A binder for this site on AlpA, the bacterial prophage CP4-57 regulatory protein, has to satisfy two kinds of chemistry at once. Exposed aromatic and aliphatic side chains lie among arginines, lysines and an aspartate, so covering the nonpolar surface also means accommodating the charges around it. The binder here is a 120-residue nanobody (VHH). All structures and binding outcomes come from computational prediction, and none has been measured in an experiment.

Target sequence: MVTPILRLPAVKADSGYSRSTIYLRIDQRLWTKPVKLGARSVGWPANEVAALNAARIAGKSNEEIRALVEKLEASRQLAI

Starting nanobody: QVQLQESGGGLVQPGGSLRLSCTASESSDNIDIMGWYRQISGKERELVARIYIMGSATDYSDSVKGRFTITRDNTKNTVYLQMNSLKRGDTAVYYCNAIVYVNDDHVAIWGQGTQVTVSS

Modelled complex:
Amino acid sequence: MVTPILRLPAVKADSGYSRSTIYLRIDQRLWTKPVKLGARSVGWPANEVAALNAARIAGKSNEEIRALVEKLEASRQLAI
Amino acid sequence: QVQLQESGGGLVQPGGSLRLSCTASESSDNIDIMGWYRQISGKERELVARIYIMGSATDYSDSVKGRFTITRDNTKNTVYLQMNSLKRGDTAVYYCNAIVYVNDDHVAIWGQGTQVTVSS
């Protein structure tokens, strides 16, 4: 299974958040930081967007979401 | 279109300090990420530090953690890289980078580069 990398318009559509809200949540550690897409742009792994949406739908607390963000970012280094 | 103006490079002795600055020519409302990359001679360009629009989130390469600090000013269109405890291995061309959101996509904008030389 291939995990696509979503550009910001797709992230906005999938999350229902505006651009400013996504960057505010990154600052609050409630959203993962984007990954670099070559020399030209940035994006978010689709599995991370889905996990963050699921946590919001489940009513997870901000502290639980911060723990999830840390886990998702750490998992990037495992590359699988 | 956003243009980047870099300053602050130069020659410094090992253990010394330099501060780089980079100013975007236009409104910072759509500049989501700013930072520096460097190109050490014979190597590919690598991330040094970057800062996100809200000003608290940052990324640093492992080789500079604890020595370099990136900050963004109150207007959000200028970033500073404070480089302390400089080593000869930090000698490189340093490029300012901005990730700008325009026409429903992110576009990378690069500065011209400024030389930092660490030598006795």

Residues are numbered sequentially along each chain, without an antibody numbering scheme. In the starting model, the binder's CDR1 meets target R19 and Y23. CDR2 lies against the target helix bearing Y23, L24 and D27 and the loop residues K33 and P34. CDR3 reaches target R7, L8 and the strand from R40 to V42. Each variant is made from, and compared with, the working design, which is the best design so far and initially the starting nanobody.

D105E lengthens a CDR3 aspartate that forms a salt bridge with target R7. The variant's predicted binding parallels that of the working design, and the mutation is not kept. E105 has no stable partner, and the contacts of binder Y37 with target K36 and binder I99 with target V42 also lapse. The salt bridge to R7 therefore appears to contribute little.

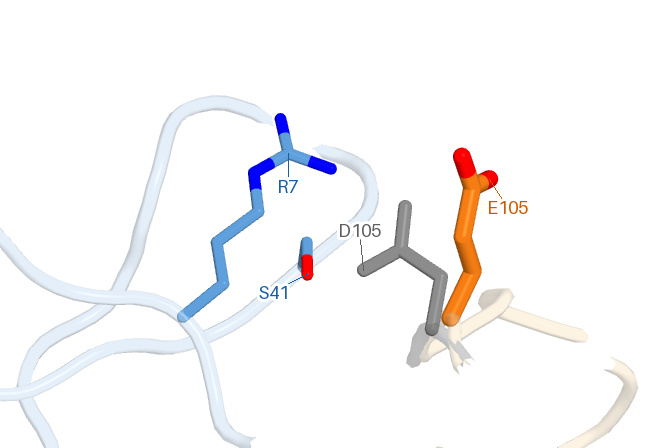
D105E near target R7 and S41, with the old side chain in gray, the new one in orange and target residues in blue. Only one of the repeated predictions is pictured each time, with dashes for its possible hydrogen bonds; the description keeps to bonds found in a majority of the models.

Y52S replaces a CDR2 tyrosine that rests against target Y23, K33 and P34 with a small polar residue. The modelled association deteriorates sharply, and Y52 stays. The variant cannot be placed reliably on the target. Serine keeps a hydroxyl but lacks the ring, which probably fills the space between the target's helix and loop.

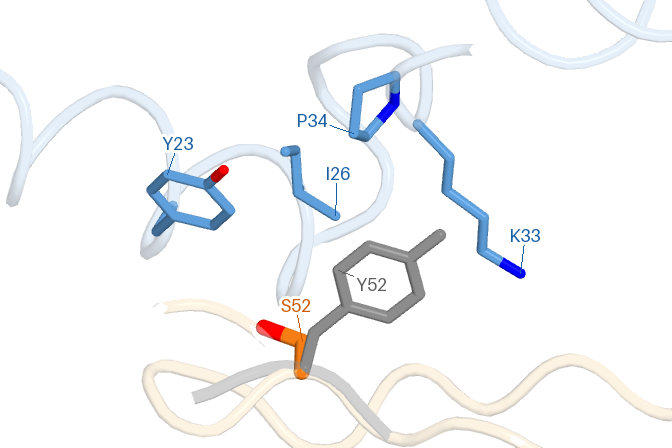
Y52S, laid onto the earlier design's pose, with target Y23, I26, K33 and P34.

D104I puts a branched hydrocarbon in place of a CDR3 aspartate that only grazes target P9. Relative to the working design, predicted binding falls steeply, and the mutation is dropped. No dependable binding geometry emerges, and the slight original contact does not explain so large a loss. The aspartate may support the shape of the loop or complement the site's positive charge.

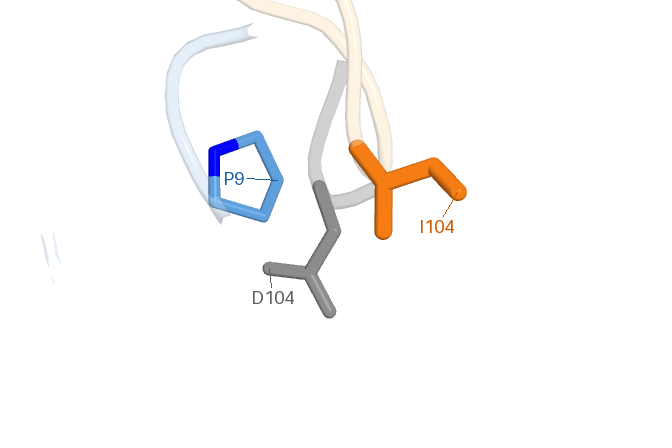
D104I beside target P9.

I53D introduces a carboxylate where a CDR2 isoleucine lies against target Y23. Following this mutation, the nanobody is predicted to bind far more weakly, so I53 is retained. The model finds no convincing arrangement for the complex. A likely reason is that aspartate is costly to strip of water and offers little nonpolar surface to an aromatic ring.

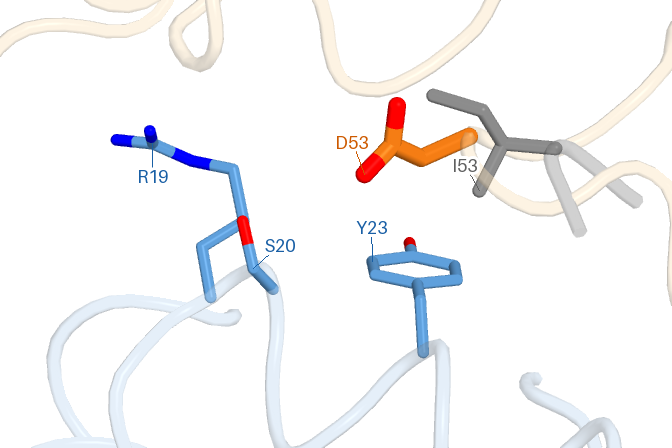
I53D with target R19, S20 and Y23.

D59R reverses the charge of a CDR2 aspartate that makes a salt bridge with target K33. This binder is expected to grip the target much worse and is set aside. Its position on the target is uncertain. Loss of the ion pair is the simplest explanation, possibly compounded by repulsion between arginine and lysine.

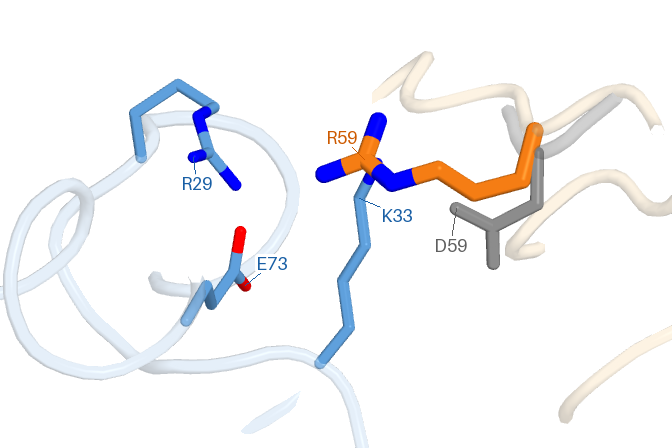
D59R, superimposed on the earlier design's pose, with target R29, K33 and E73.

Y52R places a long cationic side chain at the CDR2 position that contacts target Y23, K33 and P34. The computed outcome is strongly negative for binding, and the working design is unchanged. The variant has no well-defined binding mode. Since neither serine nor arginine substitutes for tyrosine, the position seems to need aromatic packing that length alone cannot supply.

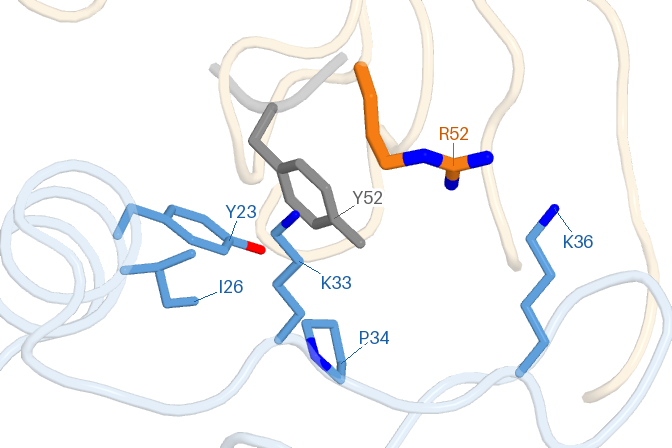
Y52R among target Y23, I26, K33, P34 and K36.

M54F exchanges a flexible CDR2 methionine, in contact with target L24 and D27, for an aromatic ring. The variant outperforms the working design in predicted binding and takes its place. F54 keeps both contacts and also reaches target Y23, while binder A57 now lies against target I26. The broad, rigid ring plausibly covers this face of the helix more completely than methionine does.

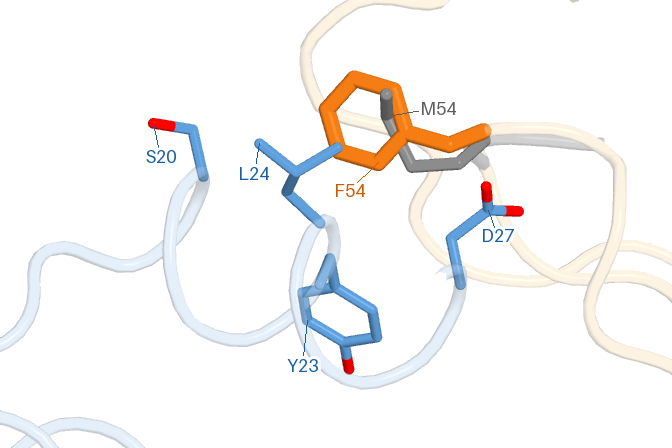
M54F with target S20, Y23, L24 and D27.

H106N alters a CDR3 histidine that, in the M54F background, touches target L8, Y23 and V42, hydrogen bonds to Y23 and has a backbone hydrogen bond with S41. The modelled association seems to hold, and H106 stays. N106 preserves both hydrogen bonds and the V42 contact but gives up the packing against L8 and Y23.

Elsewhere, binder I33 meets target Y23, binder R50 hydrogen bonds to the backbone of target P34, and binder Y101 hydrogen bonds to target K12. Binder I53, F54 and A57 lose their respective contacts with target Y23, D27 and I26. Asparagine apparently reproduces the polar role of histidine, and the other gains and losses may offset each other.

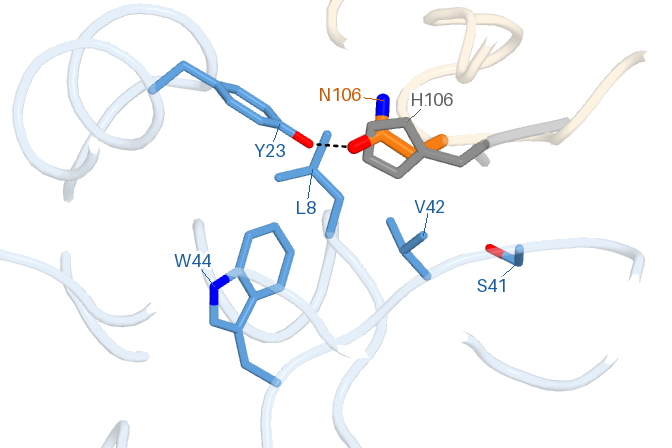
H106N with target L8, Y23, S41, V42 and W44.

Y101N shortens a CDR3 tyrosine that spans target L8 and R19. Relative to the working design, predicted binding deteriorates, and the mutation is not adopted. N101 still touches R19 but no longer reaches L8. New interactions appear between binder I33 and target Y23, binder R50 and the backbone of target P34, and binder D104 and target K12, the last a salt bridge. These apparently fail to compensate for the ring's nonpolar contact with the leucine.

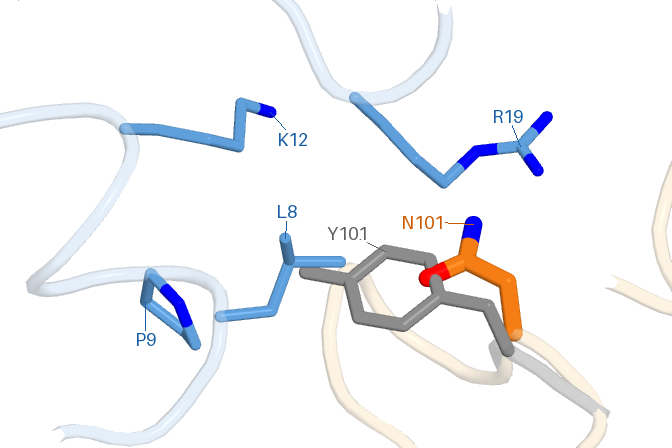
Y101N with target L8, P9, K12 and R19.

S28T adds a methyl group to a CDR1 serine that has no persistent contact with the target. The variant is predicted to bind about as strongly as before, and S28 remains. T28 likewise finds no partner, as is reasonable for a conservative change outside the contact surface.

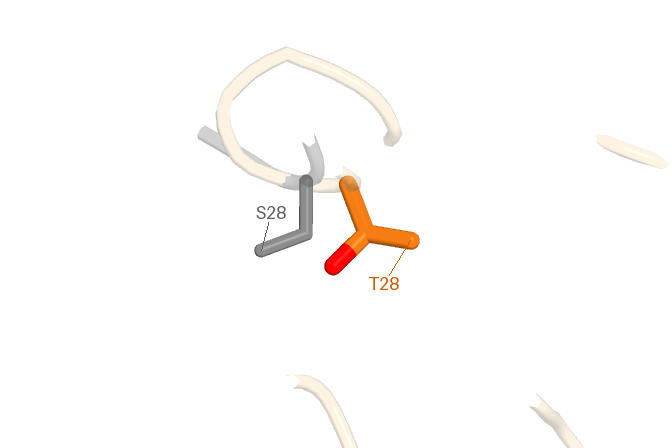
S28T, with no target residue close enough to be drawn.

F54Y adds a hydroxyl to the CDR2 ring that covers target Y23, L24 and D27. The modelled grip is about the same, so F54 is kept. Y54 contacts the same residues, which suggests that the ring supplies the advantage over methionine and that the hydroxyl is merely tolerated.

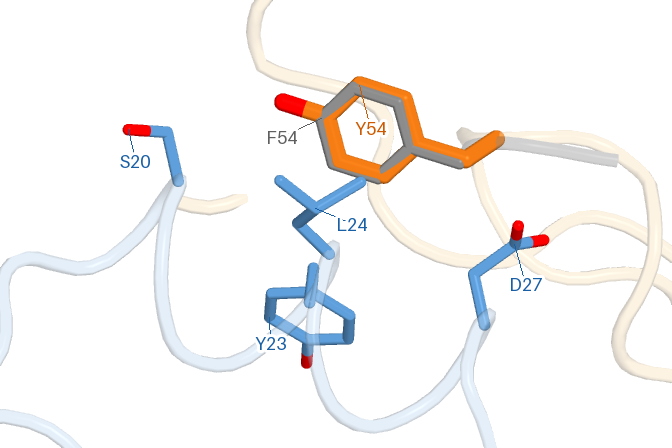
F54Y with target S20, Y23, L24 and D27.

D59W substitutes a bulky, neutral indole for the CDR2 aspartate, which in the working design both lies against target K33 and pairs with its charge. The computed effect on binding is large and negative, and the variant is discarded. No trustworthy complex is obtained. Tryptophan can in principle stack against lysine, but here it seems unable to replace the salt bridge.

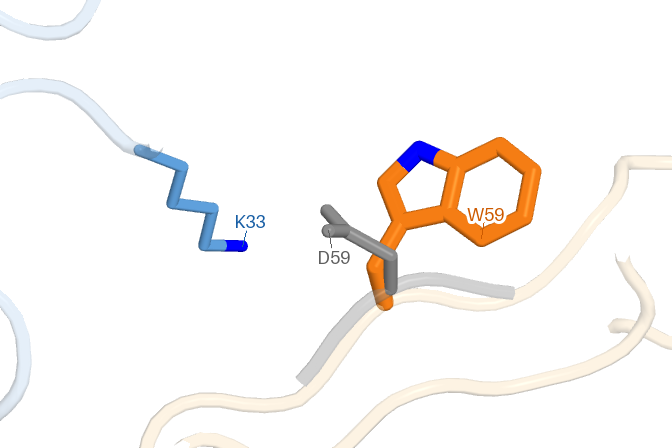
D59W, laid onto the earlier design's pose, beside target K33.

R50N replaces a CDR2 arginine that just brushes target P34 with a shorter, neutral amide. The variant's predicted binding surpasses that of the working design, and R50N is carried forward with M54F. N50 makes no lasting contact with the target. Binder W110, in the framework, gains a hydrogen bond to the backbone of target A39, while binder D59 loses its packing against target K33 but keeps the salt bridge. These contacts do not clearly explain the gain. One possibility is that removing a positive charge eases the approach to a target surface carrying K33 and K36.

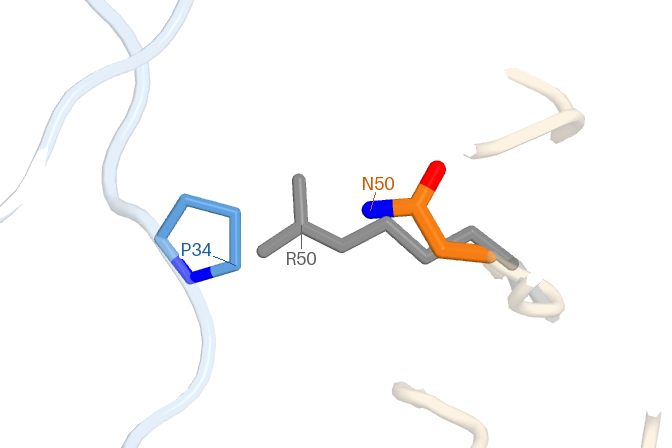
R50N near target P34.

D59Y, made in this new background, puts a phenol in place of the carboxylate paired with target K33. The predicted association weakens greatly, and D59 is retained. The model cannot settle on a placement for the variant. Arginine, tryptophan and tyrosine all remove the negative charge, which points to the salt bridge, although all are also larger than aspartate and crowding may contribute.

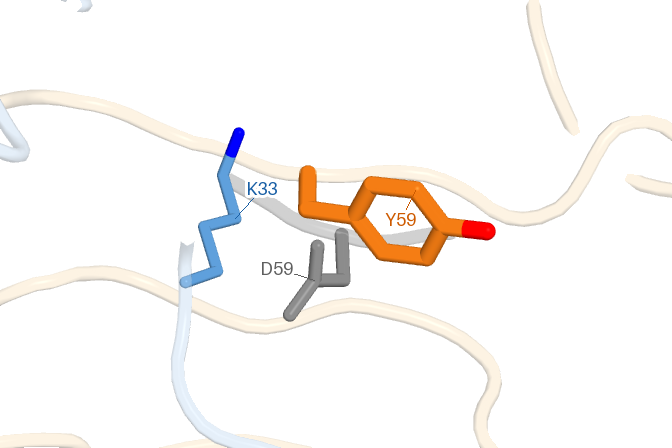
D59Y beside target K33.

S56T adds a methyl branch to a CDR2 serine that engages target D27 through side-chain and backbone hydrogen bonds. Relative to the working design, computed binding is essentially unchanged, and S56 stays. T56 keeps both bonds, presumably because the hydroxyl and main chain are preserved. The bond from binder W110 to target A39 disappears without evident cost.

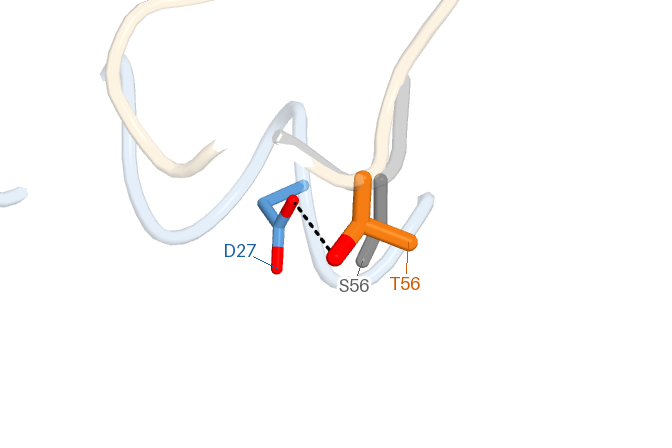
S56T beside target D27.

D29S removes the charge from a CDR1 residue that has a backbone hydrogen bond with target R19. Following this mutation, the nanobody is expected to bind about as strongly as before, and the working design stands. S29 retains the bond, consistent with an interaction that does not need the carboxylate. Binder W110 again loses its bond to target A39, further evidence that this bond is unlikely to account for the benefit of R50N.

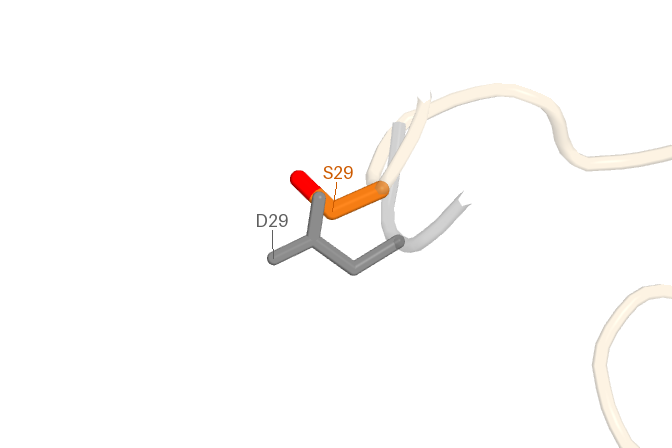
D29S, with no target residue near enough to be shown.

The best design overall is M54F+R50N. Its predicted binding is far better than that of the starting nanobody, although confidence in the modelled interface is only moderate.

Final nanobody: QVQLQESGGGLVQPGGSLRLSCTASESSDNIDIMGWYRQISGKERELVANIYIFGSATDYSDSVKGRFTITRDNTKNTVYLQMNSLKRGDTAVYYCNAIVYVNDDHVAIWGQGTQVTVSS

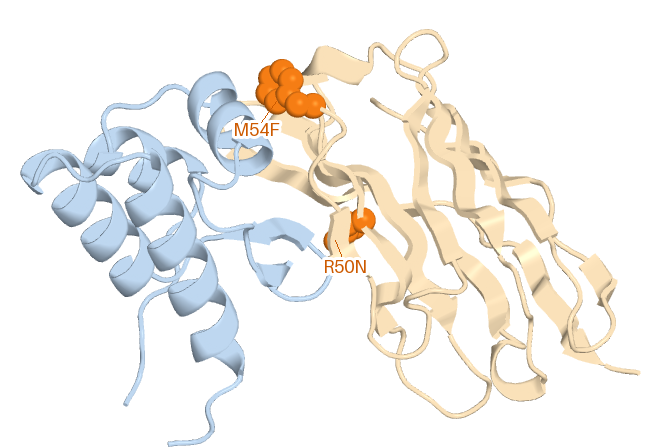
The whole final complex, with the target in pale blue, the binder in pale orange and the side chains changed by M54F+R50N as orange spheres.

The predictions favor a binder whose CDR2 covers the target surface around Y23 with aromatic and aliphatic side chains. This means tyrosine at binder position 52, a nonpolar residue such as isoleucine at 53, and phenylalanine or tyrosine at 54. Beside that patch, they favor aspartate at 59 to pair with target K33, and neutral asparagine over arginine at 50. In CDR3, they favor tyrosine at 101 to reach target L8, and aspartate over isoleucine at 104, despite its minimal contact.

There is more latitude where a replacement preserves the hydrogen bonds, as with serine or threonine at binder position 56, histidine or asparagine at 106, and aspartate or serine at 29. Conservative changes at 28 and 105 also make little predicted difference. The changes to avoid, on these predictions, are removing the rings at 52 or 101, placing a carboxylate at 53, putting a hydrophobic residue like isoleucine at 104, and replacing the acid at 59 with a bulky neutral or positive side chain.